Mutations in a nanobody against a Zixibacteria acetyltransferase

The target is [ribosomal protein bS18]-alanine N-acetyltransferase from an unclassified member of candidate division Zixibacteria.

Target sequence: MCPEVEHITIERMGENDLEEVARLERLCFSDPWSKKSFEEELKHRFSIPLVVKCNTRVIGYVCLWHLYDQMEIANFAISPEHRGKGIGKMMMERVLLEAKKRGCSSVMLSVRESNLSALSLYAKSGFIEVERRKNYYRHPTEDAIIMMRNL

Starting nanobody, numbered sequentially along the chain: DVQLVESGGGLVQPGGSLRLSCAYSGSIYSNALMDWYRQAPGKERELVAGILRIAPNVADSTNYADSVKGRFTISRDSAKNTVYLQMNSLKPEDTAVYYCNALQRKYPDIYDYWGQGTQVTVSS

Computed backbone of the complex, before any changes:
Amino acid sequence: MCPEVEHITIERMGENDLEEVARLERLCFSDPWSKKSFEEELKHRFSIPLVVKCNTRVIGYVCLWHLYDQMEIANFAISPEHRGKGIGKMMMERVLLEAKKRGCSSVMLSVRESNLSALSLYAKSGFIEVERRKNYYRHPTEDAIIMMRNL
Amino acid sequence: DVQLVESGGGLVQPGGSLRLSCAYSGSIYSNALMDWYRQAPGKERELVAGILRIAPNVADSTNYADSVKGRFTISRDSAKNTVYLQMNSLKPEDTAVYYCNALQRKYPDIYDYWGQGTQVTVSS
Repeated sequence: MCPEVEHITIERMGENDLEEVARLERLCFSDPWSKKSFEEELKHRFSIPLVVKCNTRVIGYVCLWHLYDQMEIANFAISPEHRGKGIGKMMMERVLLEAKKRGCSSVMLSVRESNLSALSLYAKSGFIEVERRKNYYRHPTEDAIIMMRNL
Repeated sequence: DVQLVESGGGLVQPGGSLRLSCAYSGSIYSNALMDWYRQAPGKERELVAGILRIAPNVADSTNYADSVKGRFTISRDSAKNTVYLQMNSLKPEDTAVYYCNALQRKYPDIYDYWGQGTQVTVSS
């Protein structure tokens, strides 16, 4: 457990983070990205992979894709034991800053319709639903809600 | 399974116009990234233009290589499952094979689909 918010940093994901990120991914999602998927995020020119650390321990991460004038949140996670403590809002503020810095006009994402905590975070961050994608997710099969925020 | 088929290439004089079409089949999500690339002989494949649809009532996001800005226009007709590249004021340096590309997310994976290409030749 991270004792204080002042010990939390958001920095670029590196190779030394990948094992811990992959472990958190498996804890957070029923159909997780593989470690190899995160390795590829370190290489993609459009990718901006970030980790959230308490001191040296990874407690969250976000993978952003800068696509033209759009920023997509491709993956976003907070370790279960650190949820509900304002860290999600802090991560989202950094996402919006990264998008604005690059001249993006909007940010978009997809989320399982059953993920009520993520939906709440995104709604509080100014995202609105713009589409639903039937059976987008697997394991289990589930619709995605597509959300977008203008900048 | 997704297939991309380009058409509309041909021989044209400098200053002329062509309209390329990329017809796609299979299950392509509305938020797939659709690009046109080109490859001239002896050169690397380069991005020409791209279009991203976020949602039905949201304006598409587009991007253009500096060399084609103001001359080329990308557009998408989802009802016809087609992406277009309108090429105006064509120059000899636009001579290339033009490829359609789709980058599609099928969570948790990303899939990269390519067409076979269509030749555009600009010569006097």

All structures and outcomes here come from computation, and none has been measured.

Model output for Leu33Trp/Gly50Pro shows severely impaired binding. In the starting template, CDR1 Leu33 rests against target Tyr68 and CDR2 Gly50 just grazes it. The mutant cannot be placed reliably. A bulky indole or a rigid proline could disturb this patch, but their effects cannot be separated.

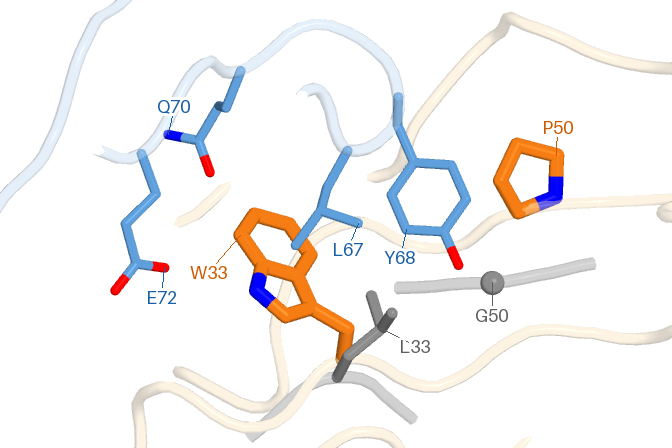
Leu33Trp/Gly50Pro near target Leu67, Tyr68, Gln70 and Glu72, with old side chains gray, new ones orange and target residues blue. These views use one predicted model apiece and draw its polar contacts as dashes; the discussion ignores those that don't recur across predictions.

Think of Gly50Phe/Arg105Gln as a major downgrade to predicted binding. CDR3 Arg105 lies against target Trp65 and forms a salt bridge with Glu72, which neutral glutamine cannot do. Phenylalanine adds a ring where there was no side chain. With no dependable model of the complex, either could be responsible.

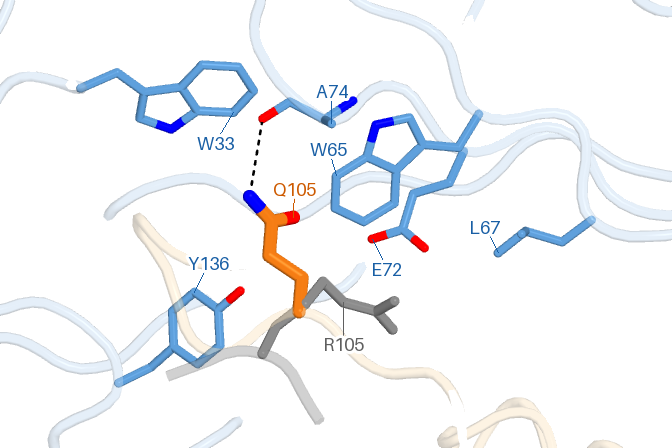
Arg105Gln with target Trp33, Trp65, Leu67 and Glu72.

Predicted binding by the Ile54Arg mutant surpasses that of the template. In CDR2, Ile54 packs against target Gln70, Met108 and Met148. Arginine keeps the Gln70 contact and trades the methionines for a salt bridge to Asp69 and hydrogen bonds to Ser105 and Ser106. Its long, charged side chain appears to reach polar partners that isoleucine cannot use. This mutant becomes the template.

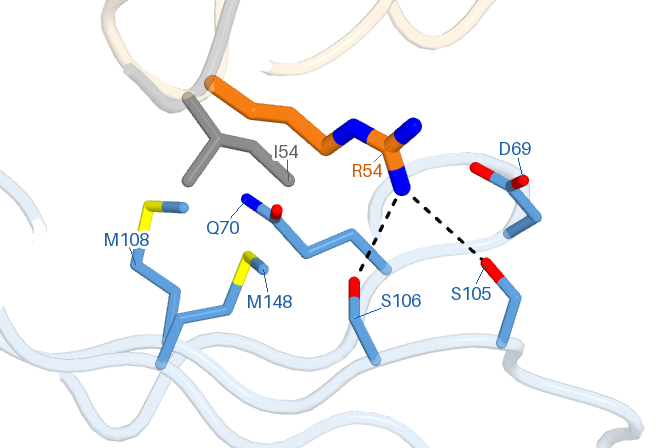
Ile54Arg with target Asp69, Gln70, Ser105, Ser106, Met108 and Met148.

Ala55Ser is a probable improvement on the target. CDR2 Ala55 contacts only target Val130, while serine also meets Glu131 and hydrogen bonds to it. In CDR1, Ser30 gains hydrogen bonds to target Glu131 and Arg133, and Asn31 gains one to Gln70. The small hydroxyl may help seat both loops on this strand. Ser55 is carried forward.

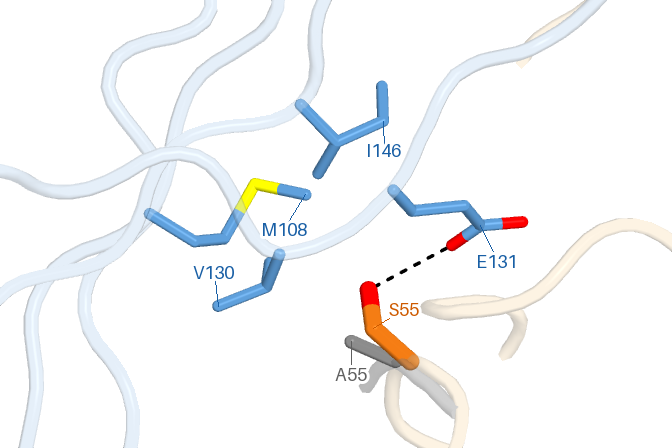
Ala55Ser with target Val130, Glu131 and Ile146.

For Asp35Asn, the model reports much weaker binding. Both side chains at this CDR1 position hydrogen bond to target Tyr68, so the local contact does not explain the drop. A carboxylate may be the better acceptor for the tyrosine hydroxyl. Farther off, binder Ser30 loses its bonds to target Glu131 and Arg133, suggesting a shifted pose.

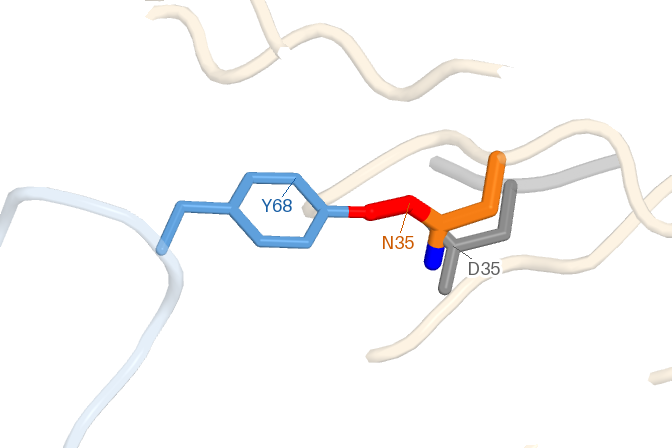
Asp35Asn with target Tyr68.

Arg54Leu amounts to a large downgrade in predicted binding. In the current template, Arg54 hydrogen bonds to target Gln70 and Ser106. Leucine can only pack, against Gln70 and Met108, and binder Ser30 again loses its bonds. Both leucine and isoleucine fare worse than arginine here, which suggests that polar reach matters more than covering the methionines.

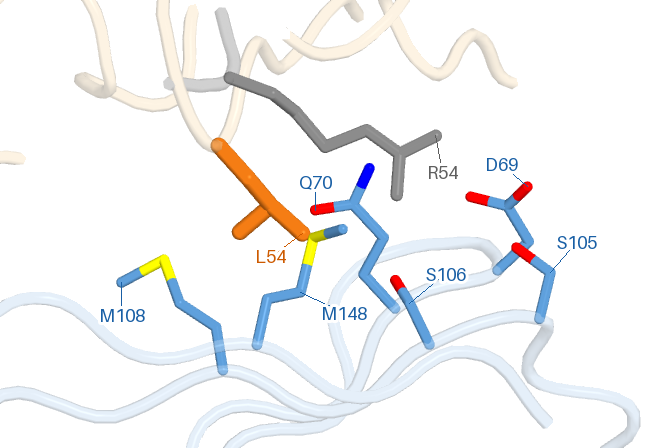
Arg54Leu with target Gln70, Ser106 and Met108.

Computed binding by Ser55Gly/Ile110Val falls far behind the template's. Glycine gives up serine's packing and hydrogen bond and scarcely reaches target Glu131. In CDR3, valine still meets target Trp65, as Ile110 does. Binder Arg53 also comes close to the like-charged target Arg133. The visible losses point toward position 55, though the two mutations are not tested apart.

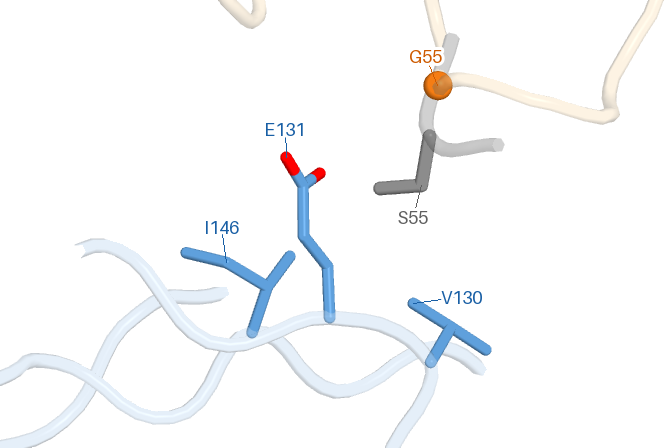
Ser55Gly with target Val130, Glu131 and Ile146.

Leu33Phe/Pro108Glu probably brings a severe impairment. An aromatic ring replaces the leucine beside target Tyr68, and a long acid replaces a CDR3 proline that now only brushes target Asp31, Pro32 and Trp33. No trustworthy pose emerges. Crowding at position 33 is plausible, but so is a poor fit for glutamate.

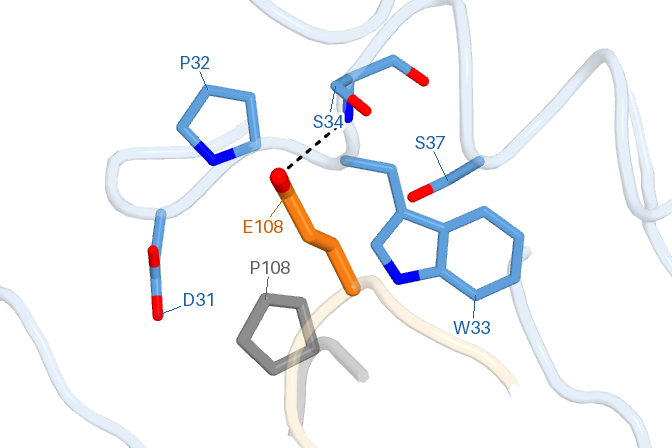
Pro108Glu with target Asp31, Pro32, Trp33, Ser34 and Ser37.

Model output for Ile51Arg/Leu52Ile indicates greatly impaired binding. CDR2 Ile51 hardly meets target Tyr68, and Arg51 bonds to it only through the backbone. Leu52 lies against target Gln70, whereas Ile52 lies against Tyr68. Other binder residues also gather on Tyr68 while Ser30 loses its bonds, so the pair may pull the nanobody out of register.

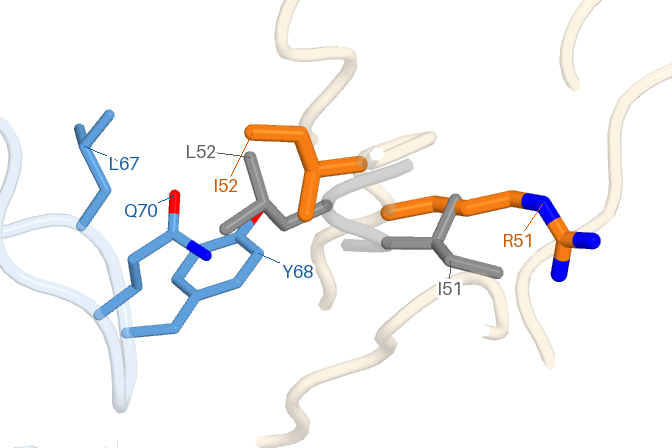
Ile51Arg/Leu52Ile with target Leu67, Tyr68 and Gln70.

Consider Ser30Ala a steep downgrade to expected binding. Ser30 hydrogen bonds to target Glu131 and Arg133, reaching the latter through its backbone as well. Alanine retains only a faint contact with Arg133, and binder Asn31 loses its bond to target Gln70. Since only a hydroxyl is removed, that group looks like an anchor for CDR1.

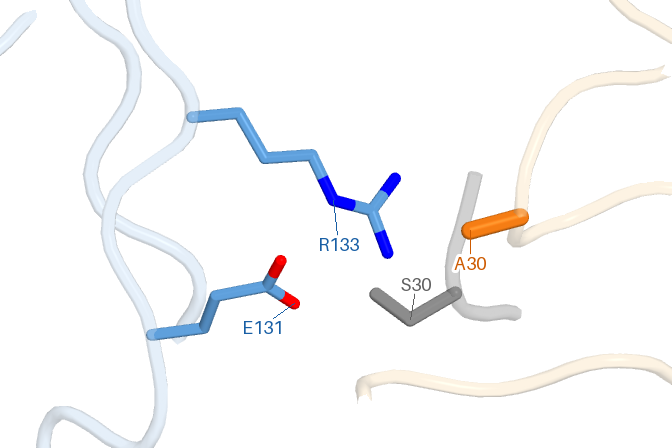
Ser30Ala with target Glu131 and Arg133.

Predicted binding by Gly50Leu trails the template's by a wide margin. Glycine sits at the edge of target Tyr68, and with leucine there the complex cannot be modelled with confidence. This single mutation agrees with the proline and phenylalanine mutants. Position 50 seems to lack room for such side chains, whether against the target or within the nanobody.

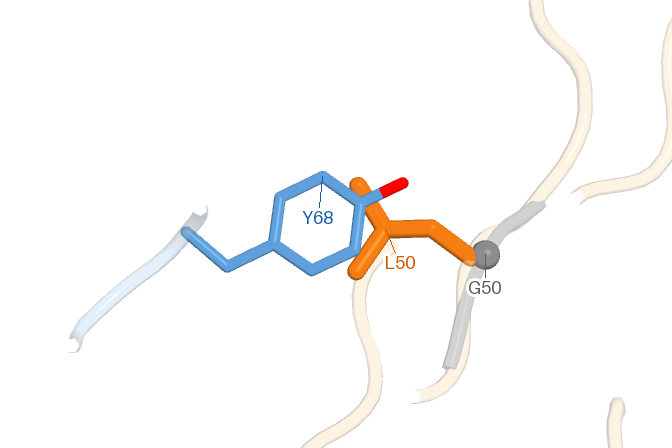
Gly50Leu laid onto the template's pose, with target Tyr68.

Leu52Phe is likely a large impairment on this target. Leucine packs against target Gln70, but the ring settles on Leu67 and Tyr68. New salt bridges join binder Asp35 to target Arg45 and binder Arg54 to target Glu72, yet Ser30 loses its bonds. The added contacts appear to belong to a displaced, less favorable pose.

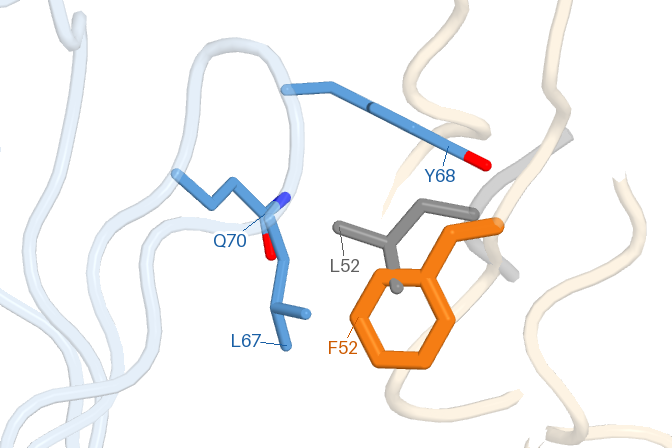
Leu52Phe with target Leu67, Tyr68 and Gln70.

With Leu52Lys/Pro108Val, modelled binding is sharply reduced. Lysine puts a charge where leucine meets target Gln70, and valine removes proline's backbone constraint near target Trp33. The pose is too uncertain for contacts to explain the result. Together with isoleucine and phenylalanine, lysine hints that position 52 prefers leucine's shape, although only phenylalanine is tested alone.

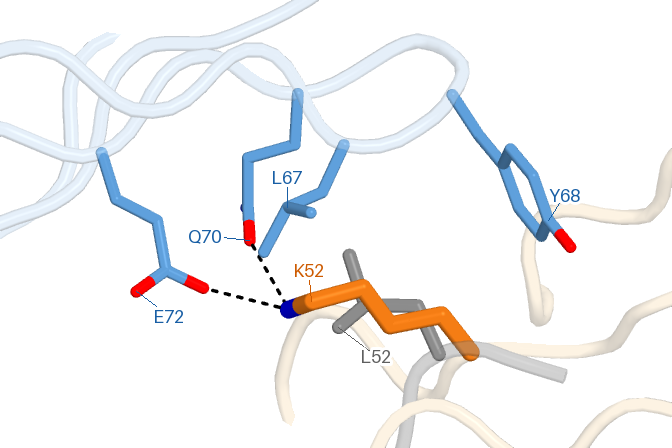
Leu52Lys with target Leu67, Tyr68, Gln70 and Glu72.

Think of Leu33Asn as a heavy downgrade to computed binding. Asparagine loses leucine's packing on target Tyr68 and makes only glancing contact with Leu67. Hydrogen bonds appear elsewhere, but those of binder Ser30 disappear. A polar amide seems a poor substitute for a hydrocarbon side chain on this hydrophobic patch.

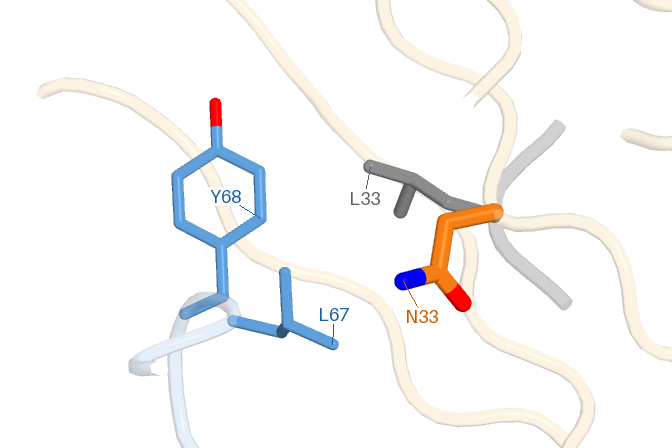
Leu33Asn with target Leu67 and Tyr68.

Expected binding by Tyr107Val falls well short of the template's. CDR3 Tyr107 nestles among target Asp31, Trp33, Tyr136 and Tyr137 and hydrogen bonds to the Asp31 backbone. Valine contacts only target Trp33 and Trp65. It probably lacks both the length to span this aromatic pocket and the polar tip to fasten there.

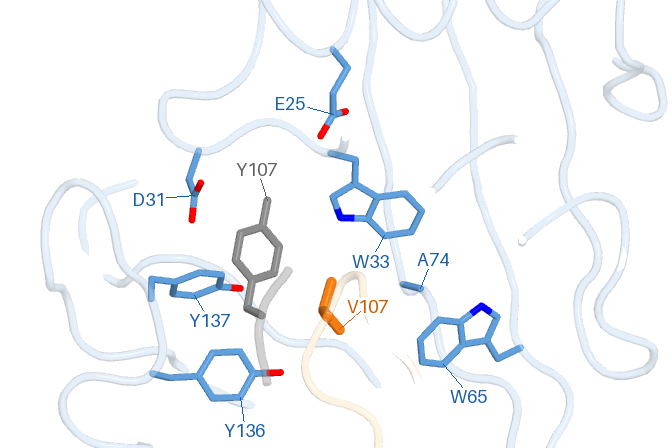
Tyr107Val with target Asp31, Trp33, Trp65, Tyr136 and Tyr137.

Leu33Ile/Pro108Asp is a probable improvement. Ile33 extends leucine's contact with target Tyr68 to Phe46 and Leu67. Where proline only skims the target, Asp108 packs against Trp33 and Ser37 and hydrogen bonds to Ser37. Binder Arg105 gains a salt bridge to target Glu41, and binder Ile110 reaches target His44. A compact hydrophobe and a short acceptor both seem to suit their sites, but neither can be credited alone. Both enter the template.

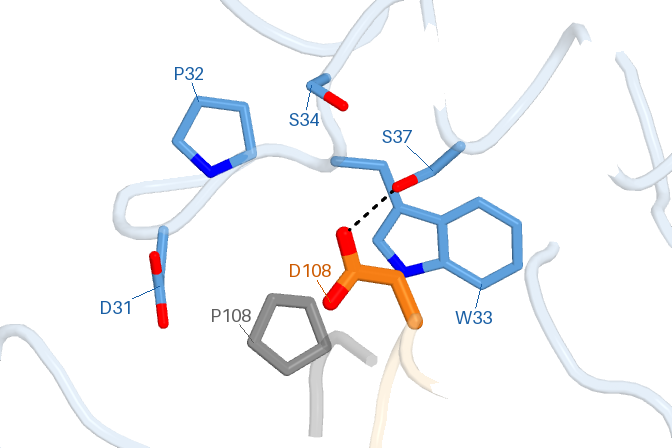
Pro108Asp with target Asp31, Trp33, Ser34 and Ser37.

Model output for the reversion Ser55Ala shows strongly impaired binding. Alanine keeps the contact with target Val130 but loses both the packing and the hydrogen bond at Glu131. This mirrors the gain from Ala55Ser and supports the hydroxyl as the useful feature. Ser55 stays.

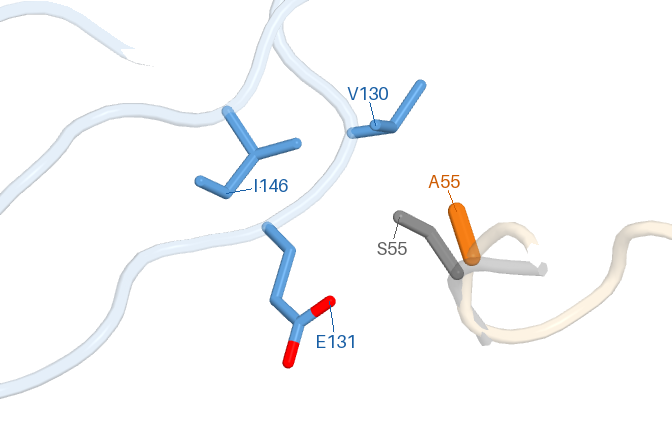
Ser55Ala with target Val130, Glu131 and Ile146.

The best design is Leu33Ile/Ile54Arg/Ala55Ser/Pro108Asp, which has a confidently modelled interface and is predicted to bind far better than the starting nanobody.

Its sequence: DVQLVESGGGLVQPGGSLRLSCAYSGSIYSNAIMDWYRQAPGKERELVAGILRRSPNVADSTNYADSVKGRFTISRDSAKNTVYLQMNSLKPEDTAVYYCNALQRKYDDIYDYWGQGTQVTVSS

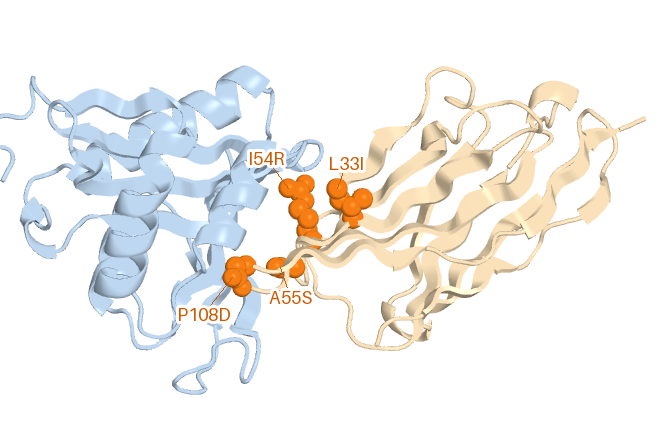
The final complex, with the target pale blue, the binder pale orange and side chains that differ from the start as orange spheres.

The predictions favor small hydroxyl side chains at binder positions 30 and 55, facing the target strand that carries Glu131 and Arg133. Ser30 loses its bonds in many of the poorer mutants, even when the mutation lies elsewhere. At position 54 they favor a long polar side chain, with arginine reaching target Ser106. Around target Phe46, Leu67, Tyr68 and Gln70, they favor a medium aliphatic residue at binder position 33, aspartate at 35, glycine at 50 and leucine at 52.

In CDR3, the models favor tyrosine at 107 for the pocket formed by target Asp31, Trp33, Tyr136 and Tyr137. Binder Arg105 and Ile110 cover target Trp65, Arg105 pairs with target Glu41, and Asp108 bonds to target Ser37, though mutations at these three positions are only tested in pairs. The predictions argue against adding bulk near target Tyr68, putting a polar amide at binder position 33 or 35, shrinking Tyr107, and replacing the hydrogen-bonding side chains at 30, 54 or 55 with nonpolar ones.